The surface of MobB that this nanobody covers lies where the two ends of the target's chain come close together: a patch of loops and helix ends that mixes hydrophobic side chains, charges and exposed backbone. The target is molybdopterin-guanine dinucleotide biosynthesis protein MobB from Secundilactobacillus, or possibly one domain of it. Every structure and outcome here is a model's prediction, and experiments might disagree.

Target: MATSFQIIGFKKSGKTAVTEEVTQILTQRGFNVSVFKHDRHRATMDKAGTDTDRFTNAGAENVILQSDSGLFLHRTASSPLDLTQIIQWLGREADLVLVEGYKMASFKKLVLLRPSDHRSDFMTVSNIVRFASLQDHPEADLVGQTAIVDWLINTLTKGENDD

Starting nanobody: QVQLVESGGGLVQAGGSLRLSCAASRRIFDDDAMAWFRQAPGKEREFVAKIRWGSGSTTYGDSVKGRFTISRDKGKNTVYLQMDSLKPEDTAVYYCAAYILITEGGIPYPSVYWGQGTQVTVSS

Computed backbone of the complex, before any changes:
């Protein structure tokens, strides 16, 4: 079962950019990478006027589209799923699962600090391995997107040949 | 750790076929995967195909989809690449790769190991 690792931080801390670049590099190296994103904000889940959107508006709480392009699932049911089980399911078909956000989960994680953030903003968060920032930050262990991405790749994979 | 031995490369005319083999020095487990990459002179290494060892699930690079087939023999710890309808653009060194979970401190980490490569040359 693949290891899960979290990248957390407040909005505009660079979570998406870091997660995207790590995913791109590892995918180019042939790893299968899955990404789970937890967003506390309301998000636009489907495109207006599509068949799947029409089914949701008609009252379907779960809509699945299987096509040649892939699988799309849109769930609007009010009862929450067990997100840990979803992340575990992603790990069955992946070499690594990156979890963007979901700060109250117990996976090992890196915290991205914005210039105004402090380590104390995360004192209730478990299993923090490093604090980092895209900008200069006196409380960051790692500074700059390149250093953060390099550290993540070296931490998350092992036993590689140099080429 | 893991040694990978490729075989089956050579010279073939355009439109022809070759079958590559890669034997692993240790057992490949169901959570592992094996893959083929290739590198043409002056180009970056390119993904060709990958197979999950347990499920047999496959993925292919766009340039080879429909022409190449990856398969495995679990009993021989061997992955194969059947290459049909070969083109001069397929000329490259073909590398076998193994994606192995390594457990350290009770935690599985993905790793990749590479073979030394086998030359495939497609003449026009």
């Amino acid at each position: 079962m693949a290891t899960s690792f979290q990248i957390i931080g407040f909005k505009k801390s660079g979570k998406t950019a870091v997660t995207e670049e790590v995913t791109q590099i590892l995918t180019q190296r042939g790893f299968n990478v899955s990404v789970f994103k937890h967003d506390r904000h309301r998000a636009t889940m489907d495109k207006a006027g599509t068949d799947t959107d029409r089914f949701t508006n008609a009252g379907a709480e779960n809509v699945i589209l299987q096509s040649d392009s892939g699988l799309f699932l849109h769930r609007t049911a009010s009862s929450p799923l067990d997100l840990t089980q979803i992340i575990q399911w992603l790990g069955r078909e992946a070499d690594l699962v990156l979890v963007e956000g979901y700060k109250m989960a117990s996976f090992k994680k890196l915290v991205l600090l914005r210039p105004s953030d402090h380590r104390s903003d995360f004192m209730t968060v478990s299993n923090i391995v490093r604090f980092a920032s895209l900008q200069d930050h006196p409380e960051a262990d790692l500074v700059g997107q390149t250093a953060i991405v390099d550290w993540l790749i070296n931490t998350l994979t092992k036993g590689e040949n140099d080429d | 750790q893991v040694q990978l031995v490729e075989s089956g490369g050579g010279l073939v005319q355009a439109g022809g076929s070759l079958r590559l083999s890669c034997a692993a020095s240790r057992r490949i487990f169901d959570d592992d995967a094996m893959a083929w990459f290739r590198q043409a002179p002056g180009k970056e290494r390119e993904f060709v195909a990958k197979i999950r060892w347990g499920s047999g699930s496959t993925t292919y690079g766009d340039s080879v989809k429909g022409r190449f087939t990856i398969s495995r023999d679990k009993g021989k710890n061997t992955v194969y690449l059947q290459m049909d309808s070969l083109k001069p653009e397929d000329t490259a060194v073909y590398y076998c790769a193994a994606y192995i979970l390594i457990t350290e401190g009770g935690i599985p980490y993905p790793s990749v190991y590479w073979g030394q490569g086998t030359q495939v040359t497609v003449s026009s």

Numbering is sequential along each chain, with no antibody scheme. Mutations are always in the binder, and the residues they touch are MobB's. Each variant is compared with the parent, the best design so far.

What does P108S do? Pro108, in CDR3, hydrogen bonds through its backbone to target Thr3. The variant ranks about level with the parent, which stays. Serine keeps that bond, so the proline ring seems dispensable here.

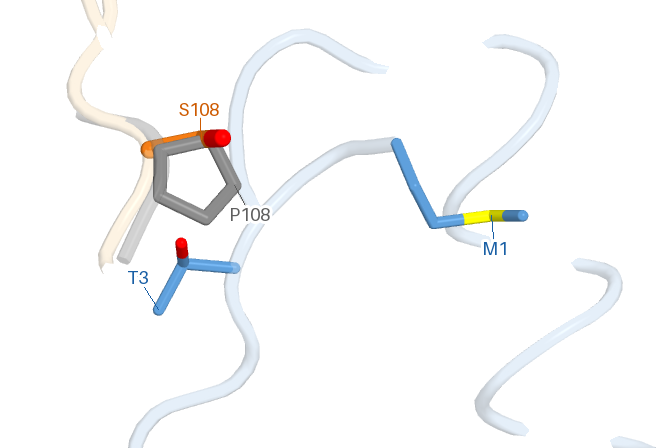
P108S beside target Met1 and Thr3, with the old side chain gray, the new one orange and target residues blue. These views use one predicted model apiece and draw its polar contacts as dashes; the description keeps to bonds found in a majority of the models.

How does Y99M fare? Tyr99, also in CDR3, rests against target Gly30 and Phe31 and hydrogen bonds to the backbone of Arg29. This variant ranks worse, and its position on MobB becomes uncertain. Flexible methionine may be a poor substitute for a flat ring with a polar tip.

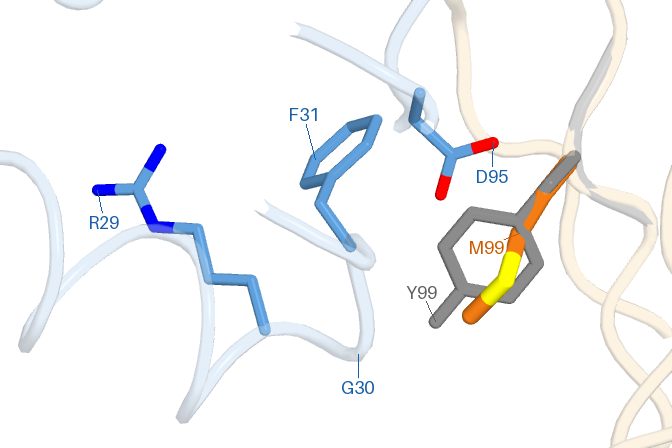
Y99M overlaid on the parent's pose, near target Arg29, Gly30 and Phe31.

What about Y99P, Y109I, S111D and V112R together? Tyr99 and Val112 touch target Phe31, Tyr109 and Ser111 touch Lys158, and Ser111 also meets Gly159. The combination scores below the parent. With no reliable placement to inspect, the loss can't be assigned to any one mutation.

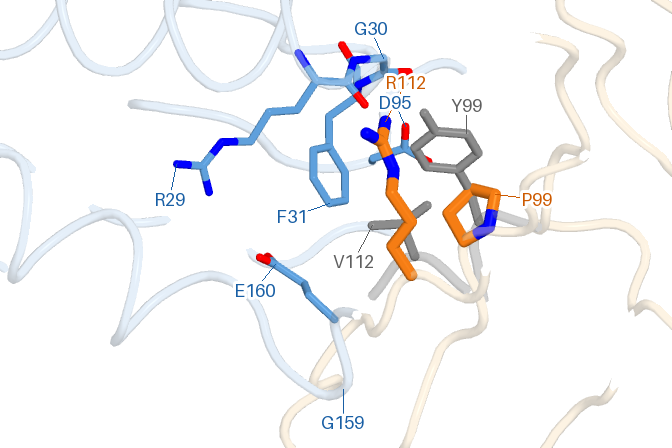
V112R and Y99P overlaid on the parent's pose, near target Phe31, Asp95 and Glu160.

What happens with S57R and L101R? Neither Ser57 in CDR2 nor Leu101 in CDR3 has a steady contact with MobB. The pair ranks better and becomes the parent. Arg57 forms a salt bridge with target Glu93, and Arg101 hydrogen bonds to the backbone of Ala94. Long, positive side chains plausibly suit this acidic loop, though either could account for the gain.

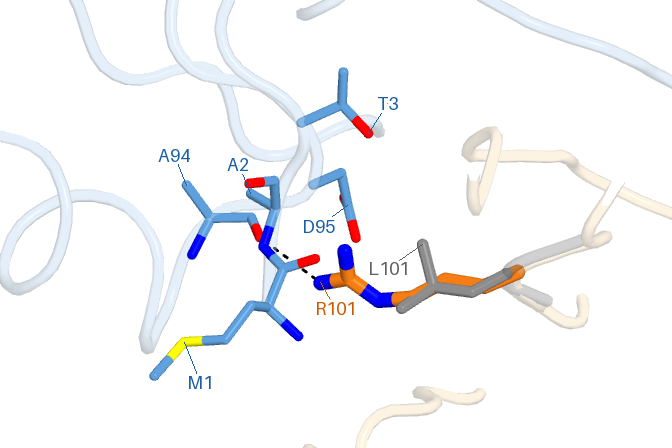
L101R near target Met1, Ala94 and Asp95.

And P110I? Pro110 sits against target Phe31, Asp95 and Thr157, with a backbone hydrogen bond to Lys158. The variant scores far above the parent and replaces it. Ile110 keeps Phe31 and Asp95, trades Thr157 for Leu96, and pairs its backbone with both Leu156 and Lys158. Isoleucine probably fills the hydrophobic site better while supplying the backbone NH that proline lacks. Elsewhere, framework Arg45 gains a salt bridge to target Asp162.

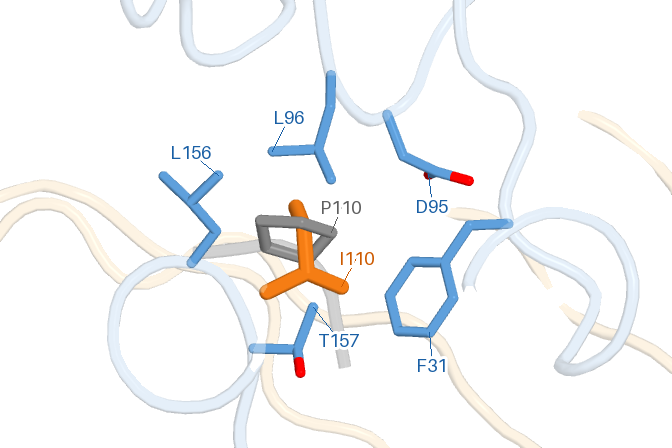
P110I among target Phe31, Asp95, Leu96 and Leu156.

What comes of V112T? Val112 leans on target Phe31 and pairs its backbone with Lys158 and Glu160. This one ranks far worse. Threonine keeps the backbone bonds but loses Phe31, and the binder's Arg45, Lys50 and Arg52 each give up a contact. In this parent, a hydroxyl seems a poor trade for a methyl beside the aromatic ring.

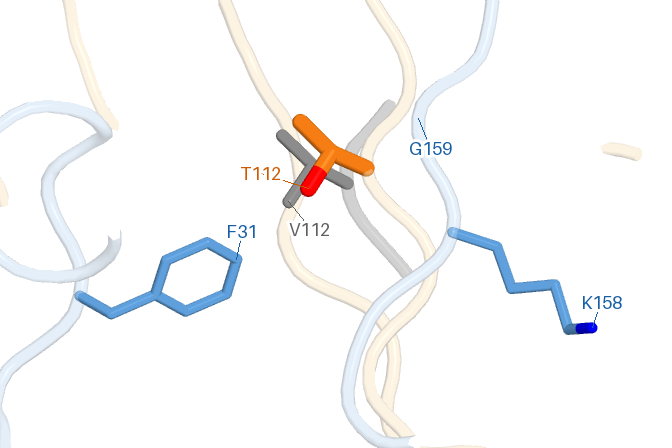
V112T beside target Phe31, Lys158 and Gly159.

How do R52S and Y109Q do as a pair? Arg52, in CDR2, forms a salt bridge with target Asp95 and contacts Asn32, Glu93 and Ala94, while Tyr109 lies along Leu156, Thr157 and Lys158. They score below the parent. Ser52 only grazes Asn32, and Gln109 keeps Leu156 while bonding to the backbone of Asn154 and Thr155. The lost salt bridge or the reduced packing could be responsible.

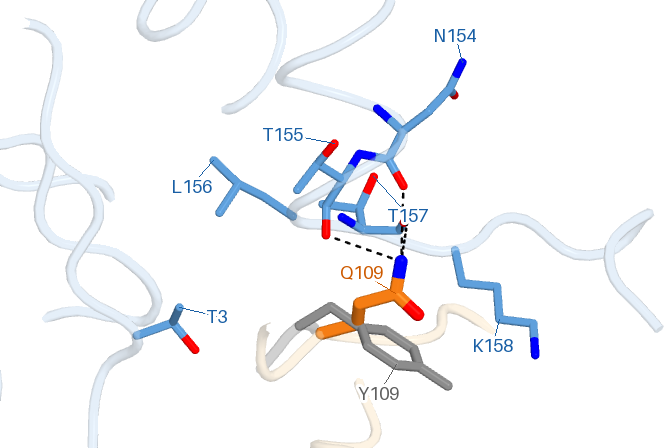
Y109Q near target Asn154, Thr155, Leu156 and Lys158.

What does Y109Q do alone, with Tyr109 again starting against target Leu156 through Lys158? It also ranks worse. Glutamine bonds to the Thr155 backbone and touches Thr155 and Leu156, but leaves Thr157 and Lys158. Covering more of this stretch may require a larger side chain.

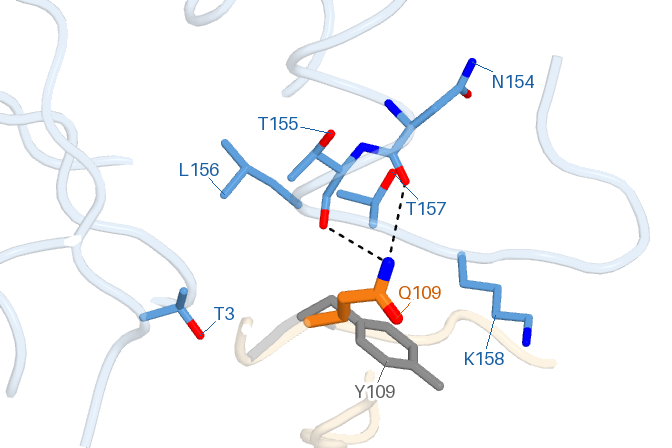
Y109Q on its own, alongside target Thr155 through Lys158.

Where does P108V land? In this parent, Pro108 rests on target Thr3. The variant lands below the parent. Valine keeps that contact and adds a backbone bond, but the binder's Arg101 loses target Met1, Ile107 loses Phe5, and Arg45 loses Asp162. Branching close to the backbone may nudge the loop out of place.

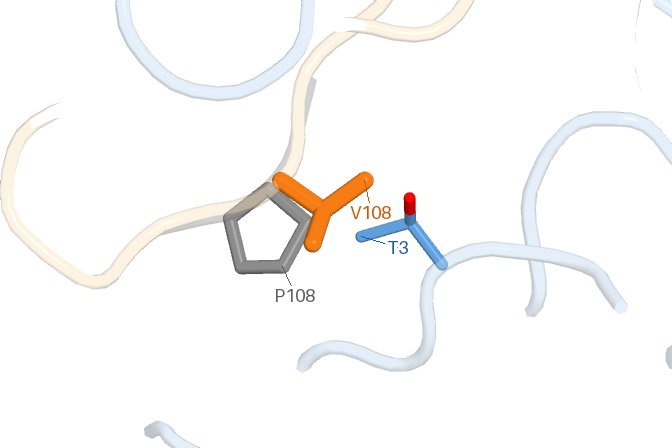
P108V next to target Thr3.

What if R57F, Y99F, P108S and S111E come together? Arg57 pairs with target Glu93, Tyr99 meets Arg29 through Phe31, Pro108 touches Thr3, and Ser111 hydrogen bonds to Glu160. The ranking hardly moves, and the parent stays. Phe57, Phe99 and Ser108 preserve the packing, and Glu111 rests on Lys158. The Glu93 salt bridge and the bond to Arg29 appear expendable, although gains and losses could be cancelling.

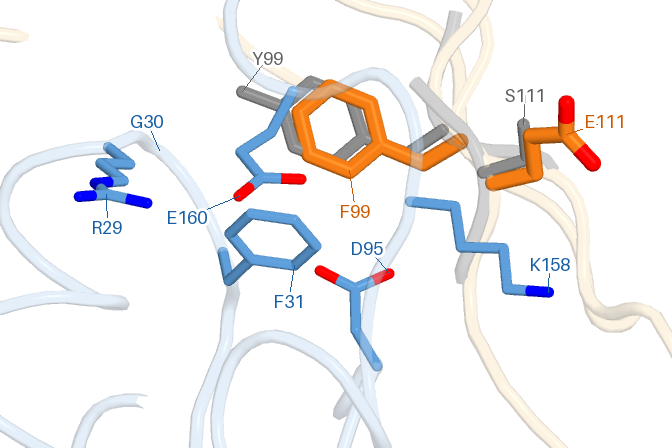
Y99F and S111E near target Gly30, Phe31, Lys158 and Glu160.

How about I110K with Y113F? Ile110 nestles against target Phe31, Asp95 and Leu96, and Tyr113 touches Glu160. The variant ranks far worse and has no dependable pose. Putting a charge into a largely hydrophobic site is the likelier cause, but neither mutation is tested alone.

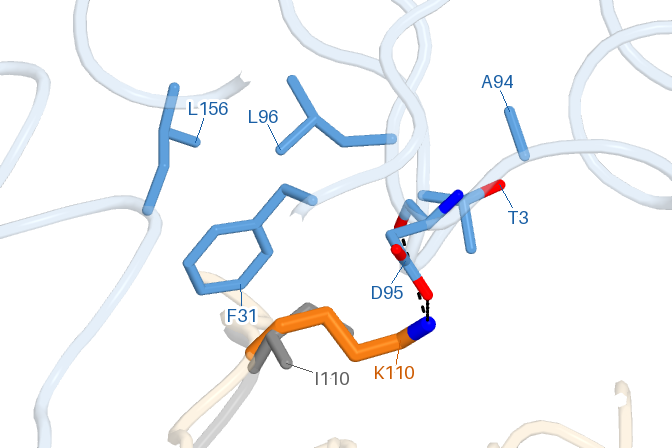
I110K among target Phe31, Asp95 and Leu96.

What does P108T make of the spot where Pro108 meets target Thr3? It scores below the parent. Threonine scarcely reaches Thr3, and the same neighboring contacts disappear as with valine. Both residues branch at the beta carbon, while the tolerated serine doesn't, which points to shape as the problem.

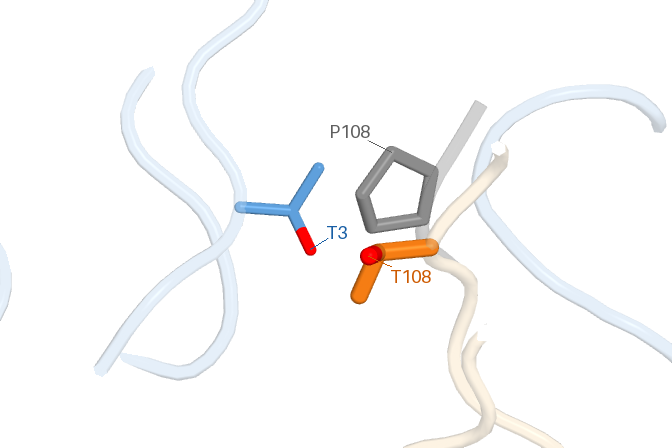
P108T next to target Thr3.

And Y99P by itself? Tyr99 still lies on target Gly30 and Phe31 and bonds to the Arg29 backbone. The result is a far worse ranking, with no trustworthy placement on MobB. Proline probably can't span that distance, and it may distort the base of CDR3.

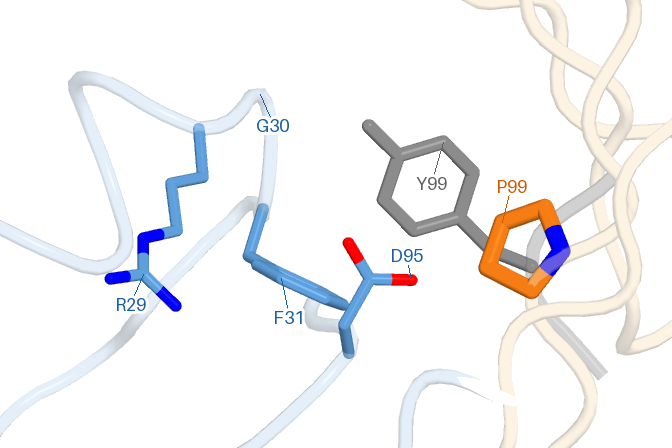
Y99P near target Arg29, Gly30 and Phe31.

What follows from Y99R, T103S, Y109R and V112T together? Tyr99 and Val112 both touch target Phe31, Tyr109 covers Leu156 through Lys158, and Thr103 has no steady partner. This variant ranks better and takes over as parent. Arg99 keeps Arg29 and Phe31 and adds a salt bridge to Glu160, which also hydrogen bonds to Thr112. Ser103 touches Met1, while Arg109 lies along Leu156 and Thr157 and bonds to the Thr155 backbone. Arginine's long stem and charged tip may let it pack and bond at once, though the credit belongs to the set.

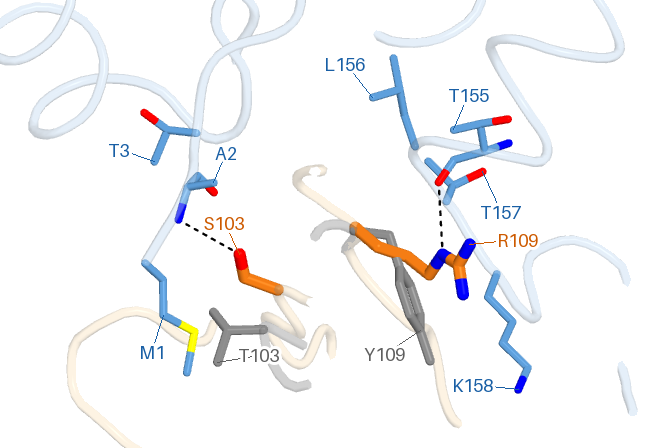
Y109R and T103S near target Met1, Thr155, Leu156 and Thr157.

What do R99Y and R101N do? Arg99 links target Arg29, Phe31 and Glu160, and Arg101 now touches Met1 and bonds to the backbone of Ala2 and Asp95. The pair scores far below the parent, leaving the pose unresolved. Asparagine may be too short, or Tyr99 may sit badly with Thr112, a pairing that also ranked far worse earlier.

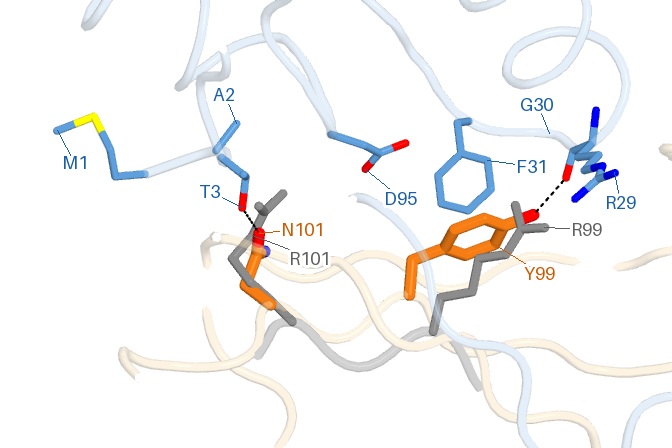
R101N and R99Y near target Met1, Ala2, Phe31 and Asp95.

How do R57K, R99E, S103N and I107L fare? Arg57 contacts target Asn32 and the Glu93 backbone, Arg99 pairs with Glu160, Ser103 touches Met1, and Ile107 lies against Phe5, Lys108 and Val129. Together they rank far worse. Lys57 keeps only Glu93, Asn103 loses its contact, and Leu107 swaps Val129 for Thr155. Glu99 still touches Phe31 but loses the salt bridge and sits near the negative Asp95, making repulsion a likely contributor.

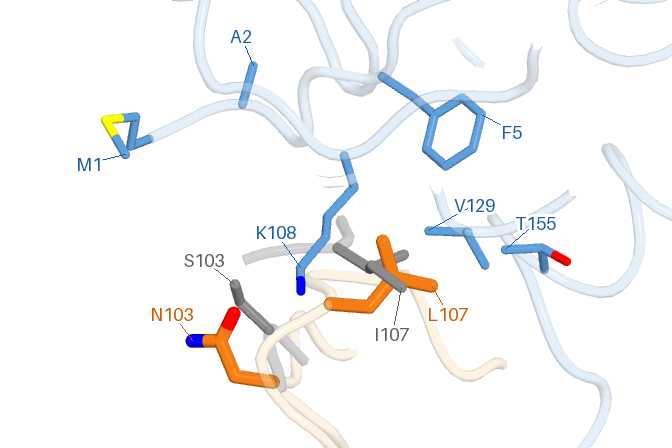
I107L and S103N near target Met1, Phe5, Lys108 and Val129.

What about T112V? Thr112 hydrogen bonds to target Glu160 and pairs its backbone with Lys158. The variant ranks worse. Valine keeps the backbone pairing, but merely rests on Glu160 and doesn't regain Phe31. The preference here has reversed, perhaps because Arg99 now engages Glu160 and gives the hydroxyl a polar setting.

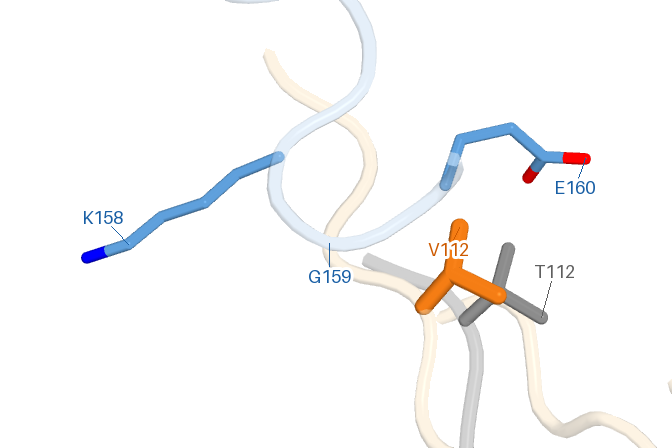
T112V beside target Lys158, Gly159 and Glu160.

The best design therefore carries S57R, Y99R, L101R, T103S, Y109R, P110I and V112T. It ranks far better than the starting nanobody, and its predicted interface is confident.

Final nanobody: QVQLVESGGGLVQAGGSLRLSCAASRRIFDDDAMAWFRQAPGKEREFVAKIRWGSGRTTYGDSVKGRFTISRDKGKNTVYLQMDSLKPEDTAVYYCAARIRISEGGIPRISTYWGQGTQVTVSS

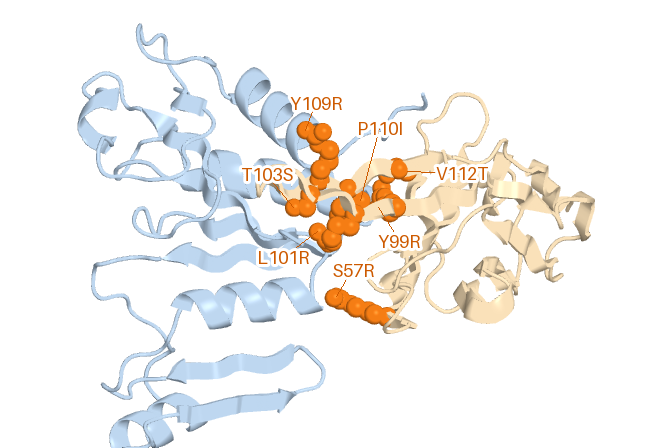
The final complex, with MobB pale blue, the binder pale orange and side chains that differ from the start as orange spheres.

The predictions favor a binder whose CDR3 carries most of the interface. The clearest preference is isoleucine at 110, whose side chain meets target Phe31 and Leu96 while its backbone pairs with Leu156 and Lys158. Beside it, proline or serine suits 108, and a large tyrosine or arginine suits 109. Position 99 does best with a ring or an arginine against target Phe31, and 112 depends on its neighbors: valine in the Tyr99 background, threonine in the Arg99 one.

Around that core, the favored design meets MobB's acidic loop with positive side chains: Lys50 and Arg52 pair with target Asp95, while Arg57 and Arg101 reach nearby backbone. The predictions argue against methionine or proline at 99, beta branching at 108 and glutamine at 109. On the weaker evidence of combined mutations, they also discourage lysine at 110 and a negative charge at 99.